# A helical minibinder at the surface of a glycosyl transferase

The target was a glycosyl transferase family 28 C-terminal domain-containing protein from Pseudomonadota.

Target sequence: MIFVTVGTQLGFPRLIQMVDELAEQLGLGVVAQIGNTTYVPQNVEYHPSMTPEVYDACFEKADLIIGHAGIGTILAAKKMKKPLIILPRLAIMGEHRNDHQLATADAVNGVVGVYRVSDKEQMLLLLKRRTELLPAGENASVSRDMLIDSLRAFFVAC

Starting binder: DIFDEFRDYYENLDKFKKMLKKQSKDEIKEIAEDYEKALEFVKDDPELLSFLKKIVKKIKSYQ

Here is the predicted structure of the unmutated complex.
């Protein structure tokens, strides 16, 4: 089972549509937290919002996490030792008013078990070999450094 | 060094406040909740925990 999360408030139709299409193409079992959006996926189980208990259960049960490039999501995947694919929200696409998720994605580049994509074709290539993706490791020093780098990038990206 | 990261916050504070004022209420809530999730991962580092709490509170003040 693949768990998809876009955060708690904002929809992310570009990510959800990408996963929806690939779930049909590859026959994937997906549960998605989709946020506040008018896009209704056709090929995945979806929830606009989740209680913390349901969210944690989906995260723990999943073999793979796909998400936005939020630092909280990345840190949770590392704690739960899950492989994580991230797609950063982009200001040019109207997904955020600045590119702080791009800065977060840059800050975590090269971290074991965290895989960045920029489009559907890159997502497809990773999903075809999803059983070979490495879990994110829980290293407190690395997690602390990632958080500090994310904060620094957030302050200077303005 | 965490004190260098605190310096980046203070040196960019006016730009950071201006950026926050431009976000929608939903964007502010999302950003705040994302960093709020991060609090559990630094509870063993009192200085970073205190600083992150300050940042989350600042972000929430723009809701």
């Amino acid at each position: 089972m693949i768990f998809v999360t876009v955060g708690t408030q904002l929809g992310f139709p570009r990510l959800i549509q990408m996963v929806d299409e690939l779930a049909e193409q590859l026959g994937l079992g997906v549960v998605a937290q989709i946020g506040n959006t008018t896009y209704v996926p056709q090929n995945v189980e979806y929830h606009p919002s989740m209680t913390p208990e349901v969210y944690d259960a989906c995260f723990e049960k999943a073999d793979l996490i796909i998400g936005h490039a939020g630092i909280g999501t990345i840190l949770a995947a590392k704690k739960m030792k899950k492989p994580l694919i991230i797609l950063p929200r982009l200001a040019i696409m109207g997904e955020h008013r600045n590119d702080h998720q791009l800065a977060t994605a840059d800050a975590v580049n090269g971290v074991v078990g965290v895989y960045r994509v920029s489009d559907k074709e890159q997502m497809l290539l990773l999903l075809k070999r999803r059983t070979e993706l490495l879990p994110a490791g829980e290293n407190a020093s690395v997690s602390r450094d990632m958080l500090i780098d994310s904060l620094r990038a957030f302050f200077v990206a303005c | 060094d965490i004190f260098d990261e605190f310096r980046d916050y203070y040196e960019n504070l006016d730009k950071f406040k201006k950026m926050l004022k431009k976000q929608s209420k939903d964007e502010i809530k999302e950003i705040a909740e994302d960093y709020e999730k991060a609090l559990e991962f630094v509870k063993d580092d009192p200085e970073l925990l205190s600083f992150l709490k300050k940042i989350v509170k600042k972000i929430k003040s723009y809701q």

All structures and effects on binding described here were computed, and none was measured.

## Contacts near target Arg144 and Gly72

The first round, L48G, replaced a leucine in the binder's fourth helix that rested against target Arg144. The variant ranked worse than the starting design, which remained the baseline. Its position on the target could not be modelled reliably. Glycine probably both removed a nonpolar contact and loosened the helix.

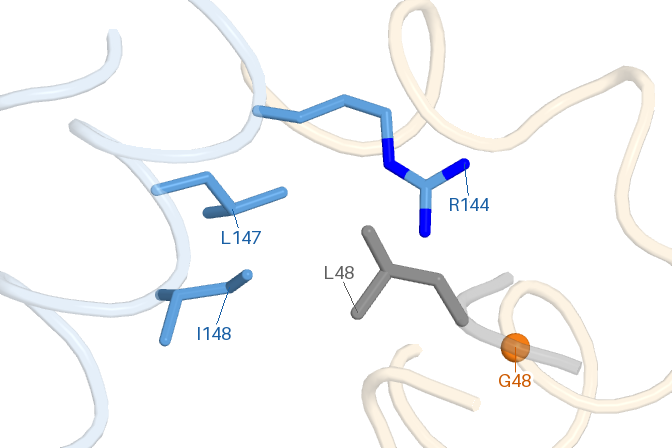
The L48G swap beside target Arg144, Leu147 and Ile148, with the old side chain gray, the new one orange and target residues blue. Each close-up shows one of several predicted models, with close polar atoms joined by dashes; the text follows the consensus of the predictions, so the two can differ.

K37Y changed a third-helix lysine that only grazed target Tyr55 and Gly72. The ranking was essentially unchanged, and the swap was set aside. The tyrosine lay against both residues and target Ala76, but the salt bridge from binder Glu40 to target Lys79 disappeared, as did some nonpolar contacts. Gains and losses may have cancelled.

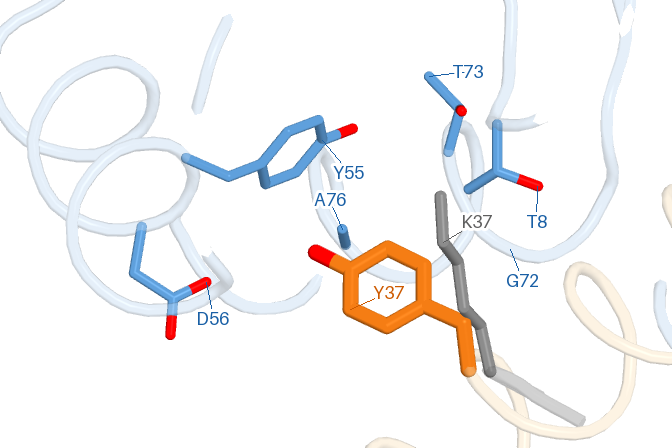
The K37Y swap near target Tyr55, Gly72 and Ala76.

## The target loops around Arg97 and Thr8

S24P altered the loop between the binder's second and third helices, where serine brushed target Arg97. This variant ranked level with the baseline and was not kept. Proline made fuller contact with the arginine, but leaning on such a flexible side chain apparently added little.

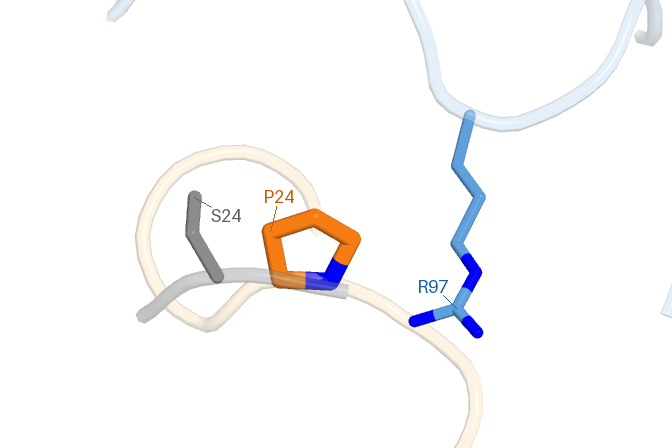
The S24P swap next to target Arg97.

In E33K+V56I, third-helix Glu33 had hydrogen-bonded to target Thr8 and Gln9, while fourth-helix Val56 had no lasting contact with the target. The pair made no appreciable difference to the ranking and was dropped. Lys33 touched Thr8 without those bonds, and Ile56 stayed off the interface. The glutamate's hydrogen bonds therefore seemed dispensable, perhaps because water could replace them.

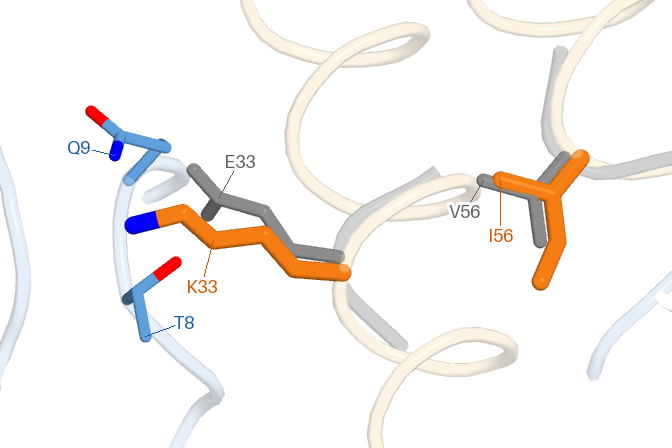
The E33K+V56I round, viewed near target Thr8 and Gln9.

Q23H returned to the binder's loop, where glutamine made only glancing contact with target Arg97. The swap was expected to enhance affinity and became the baseline. His23 hydrogen-bonded to Arg97 through its backbone, also bonded to target Asn98, and lay against target Phe154. The backbones of binder Lys21 and Lys22 formed new bonds to Arg97 and Asn98, respectively. Being both polar and aromatic, histidine probably suited this junction between a polar loop and a hydrophobic helix.

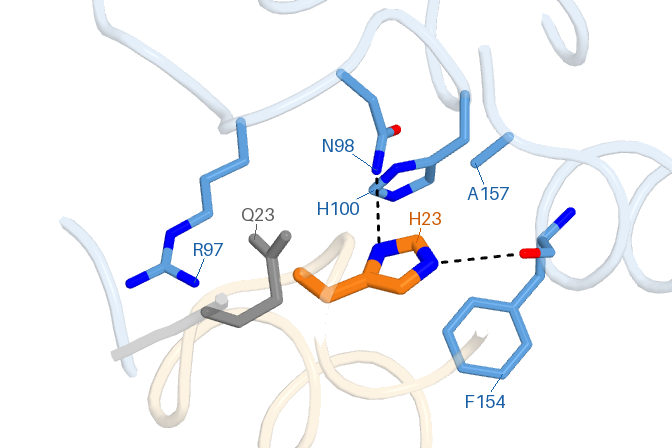
The Q23H swap among target Arg97, Asn98, His100 and Phe154.

Y9E+E27D changed a first-helix tyrosine that leaned on target Phe155 and a third-helix glutamate that touched target His96 and bonded to the Arg97 backbone. Together they ranked worse and were discarded. Glu9 only skimmed target Arg152 and Val156, Asp27 kept just the His96 contact, and the recently gained bonds from Lys21 and Lys22 vanished. Trading an aromatic contact for a charge was a plausible cause, though neither swap was tested alone.

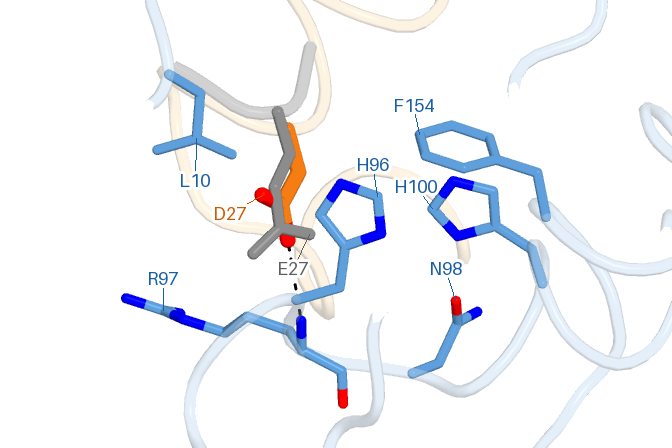
The E27D swap near target His96, Arg97 and His100.

## Between target His100 and Phe154

I31M+Y62F involved third-helix Ile31, which touched target His100 and Phe154, and fourth-helix Tyr62, which lay away from the interface. The combination ranked better and was carried forward. Met31 retained only the Phe154 contact, and Phe62 remained clear of the target. Flexible methionine might have fitted more comfortably, but the contacts did not explain the gain.

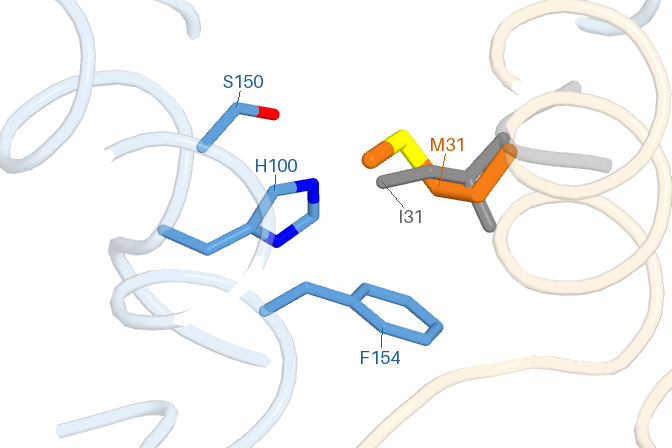
The I31M swap beside target His100, Ser150 and Phe154.

Next came E27D+F41Y, both in the binder's third helix. Glu27 still met target His96 and the Arg97 backbone, and Phe41 rested on target Leu75 and Lys79. An enhancement of affinity was predicted, and both swaps joined the baseline. This time Asp27 contacted His96 and hydrogen-bonded to target His100, while Tyr41 kept the phenylalanine's partners. The shorter acid may have suited His100, although its earlier showing suggested that any benefit depended on the accompanying changes.

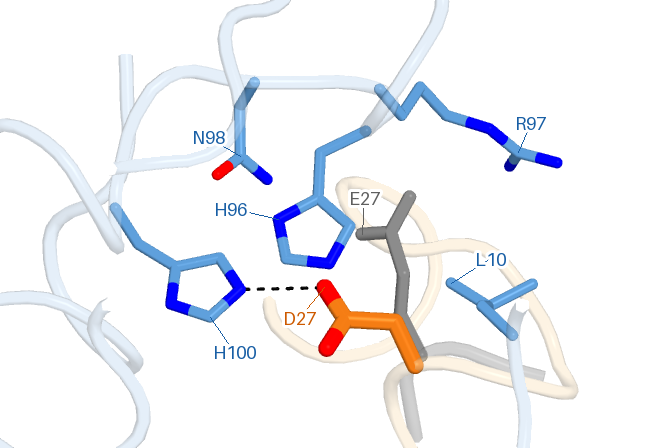
The E27D swap among target His96, Arg97, Asn98 and His100.

H23Q+F51I restored the glutamine in the binder's loop and changed a fourth-helix phenylalanine that grazed target Leu151. His23 had by then been engaging target Arg97, Asn98, His100 and Phe154. The variant ranked far worse, so the baseline stood. Gln23 held only the Asn98 bond, neighboring binder backbone bonds were lost, and Ile51 did not reach the target. This agreed with histidine anchoring the loop, though F51I might also have disturbed the binder's own packing.

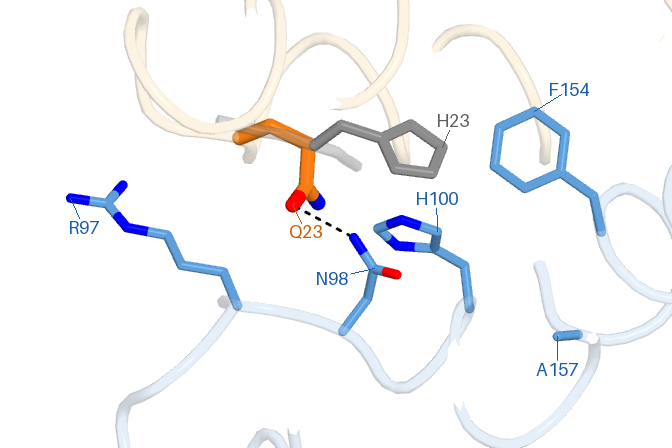
The H23Q swap near target Arg97, Asn98, His100 and Phe154.

D27E+K29M lengthened the binder's acid that bonded to target His100 and replaced a third-helix lysine lying against target Gln9. The pair was expected to reduce affinity sharply and was not retained. Glu27 turned back toward Arg97 and lost His100, whereas Met29 kept the Gln9 contact. The missing hydrogen bond was a likely contributor, but the methionine could not be cleared of blame.

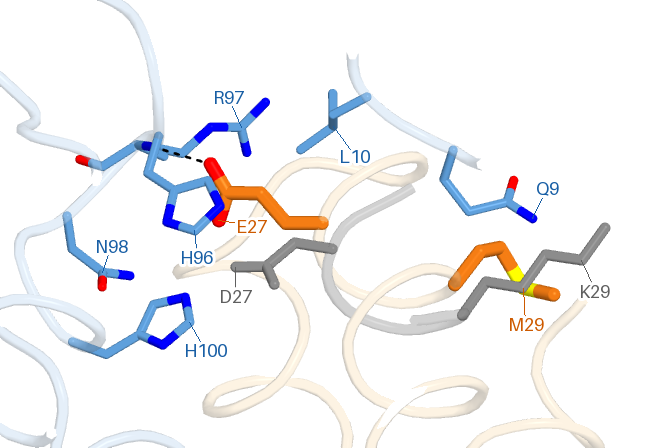
The D27E+K29M swaps near target Gln9, His96, Arg97 and His100.

## Along the target's C-terminal helix

K22I+V42L changed second-helix Lys22, which bonded to target Asn98 and the Ala157 backbone, and third-helix Val42, which lightly touched target Leu147. This design ranked worse and was left behind. Ile22 kept its backbone bond to Asn98 but merely rested against Ala157. Leu42 met Leu147 more fully, while binder Ala38 lost its contact there. The extra bulk may have displaced the helix, or isoleucine may have suited a polar site poorly.

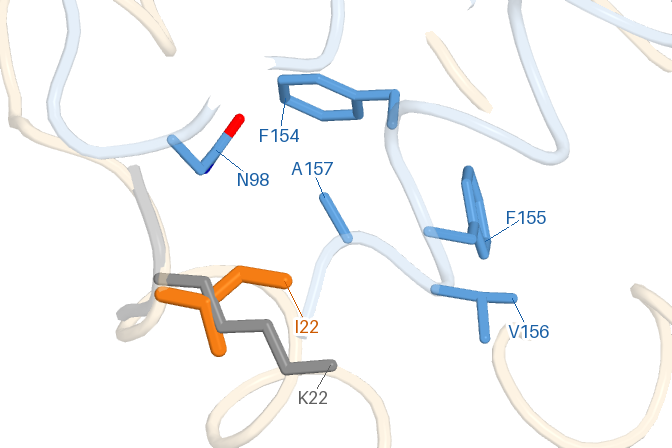
The K22I swap beside target Asn98, Phe154 and Ala157.

In E5F+Q63L, first-helix Glu5 had formed a salt bridge with target Arg152, and the binder's terminal Gln63 had no regular partner on the target. The result ranked better and became the baseline. Phe5 lay across target Arg152, Phe155 and Val156, while Leu63 stayed off the interface. Covering this largely nonpolar patch was probably worth more than an exposed salt bridge, although the swaps were not separated.

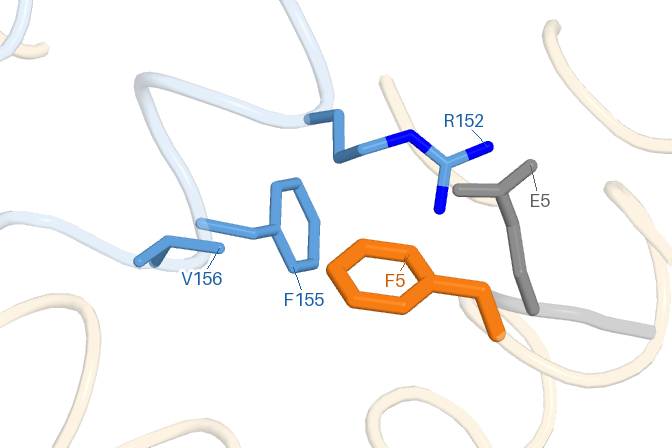
The E5F swap against target Arg152, Phe155 and Val156.

L20F+E33A enlarged a second-helix leucine that sat against target Phe154 and trimmed the binder glutamate bonded to target Thr8. The ranking fell far below the baseline, and the pair was rejected. No dependable bound arrangement emerged. Since position 33 had tolerated lysine earlier, crowding by Phe20 seemed the likelier cause.

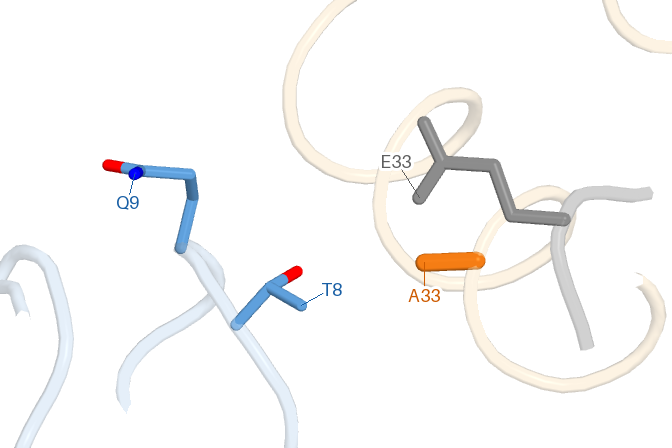
The E33A swap near target Thr8 and Gln9.

## The binder's loop and third helix

H23F+D34F placed phenylalanines at binder His23, which bridged the target's Arg97 loop and Phe154, and at binder Asp34, which sat against target Gly72. A large reduction in affinity was predicted, and neither swap was kept. The binding geometry became uncertain. Phenylalanine lacked histidine's hydrogen-bonding nitrogens, and it may also have been too bulky beside Gly72.

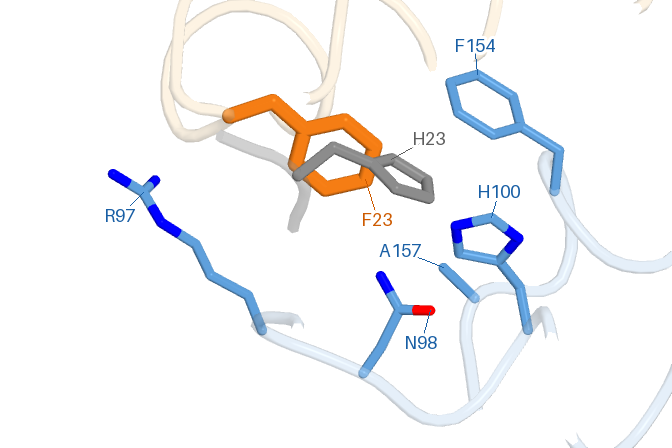
The H23F swap, overlaid on the baseline's pose, near target Arg97, Asn98, His100 and Phe154.

L20F+E30N again changed the binder's leucine beside target Phe154, now with third-helix Glu30, which touched target Gly7 and Gln9 and bonded to the Thr8 backbone. The variant ranked far worse, leaving the baseline in place. The model could not settle on how it bound. L20F was common to both such setbacks involving position 20, which strengthened the suspicion of crowding, though the shorter Asn30 might also have failed to reach Thr8.

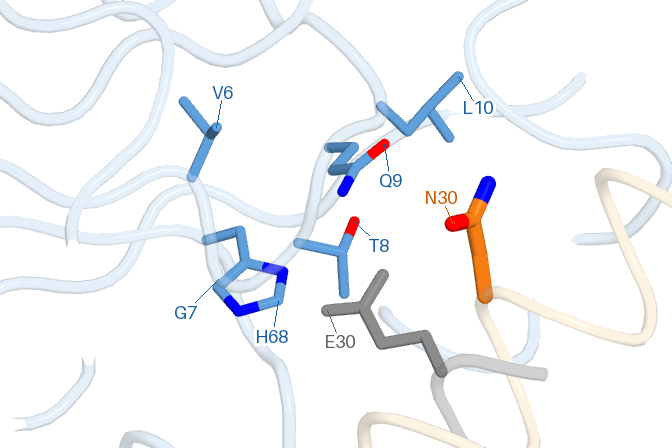
The E30N swap beside target Gly7, Thr8 and Gln9.

D34N+Y35W changed binder Asp34, against target Gly72, and its neighbor Tyr35. The tyrosine nestled among target Ile71, Leu147, Ser150, Leu151 and Phe154, hydrogen-bonding to Ser150 and to the helix backbone. The pair was expected to reduce affinity greatly and was not adopted. Asn34 still touched Gly72, but Trp35 lost Ile71 and the bonds to the backbone of Ser150 and Leu151. The site appeared to fit tyrosine's size and hydroxyl, although removing the charge at position 34 could also have mattered.

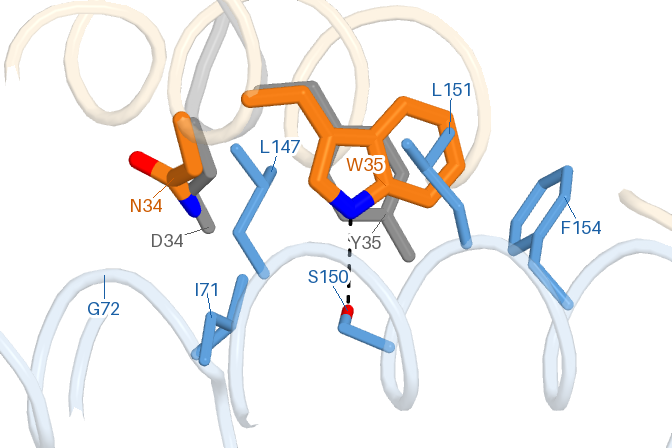
The D34N+Y35W swaps among target Ile71, Gly72, Leu147, Ser150, Leu151 and Phe154.

## What the target favored

The best design carried E5F+Q23H+E27D+I31M+F41Y+Y62F+Q63L. It ranked far better than the start, and its interface was predicted with confidence.

Final binder: DIFDFFRDYYENLDKFKKMLKKHSKDDIKEMAEDYEKALEYVKDDPELLSFLKKIVKKIKSFL

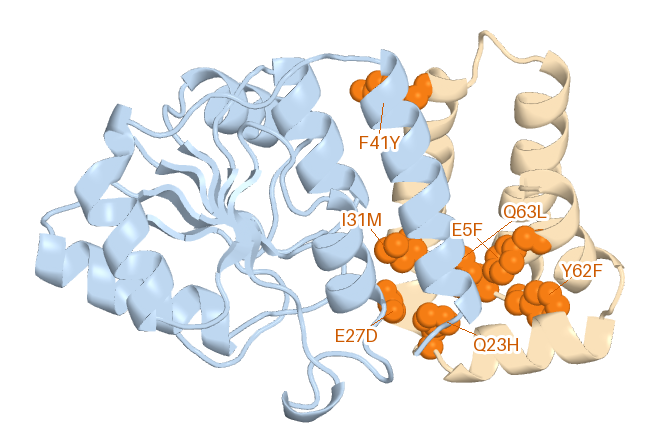
The final complex, with the target pale blue, the binder pale orange and side chains that differ from the start shown as orange spheres.

The predictions favored nonpolar cover for the target's C-terminal helix. Binder Phe5, Phe6, Tyr9 and Phe16 gathered around target Phe155, while Met19, Leu20 and Met31 met Phe154. Binder Tyr35 combined ring contacts with hydrogen bonds near target Ser150, and Leu48 was preferred to glycine.

At the target's polar loop, the clearest preference was for histidine at binder position 23, the only swap to improve the ranking on its own. A short acid at position 27, facing target His100, had more qualified support. Binder Glu40 and Asp45 formed salt bridges with target Lys79 and Arg144, though their value was not tested directly.

The predictions discouraged glycine at binder position 48 and the replacement of His23. From paired swaps only, they also argued against a charge at position 9 and larger aromatic side chains at positions 20, 34 and 35. Added contact alone, as at positions 24 and 37, brought no predicted benefit.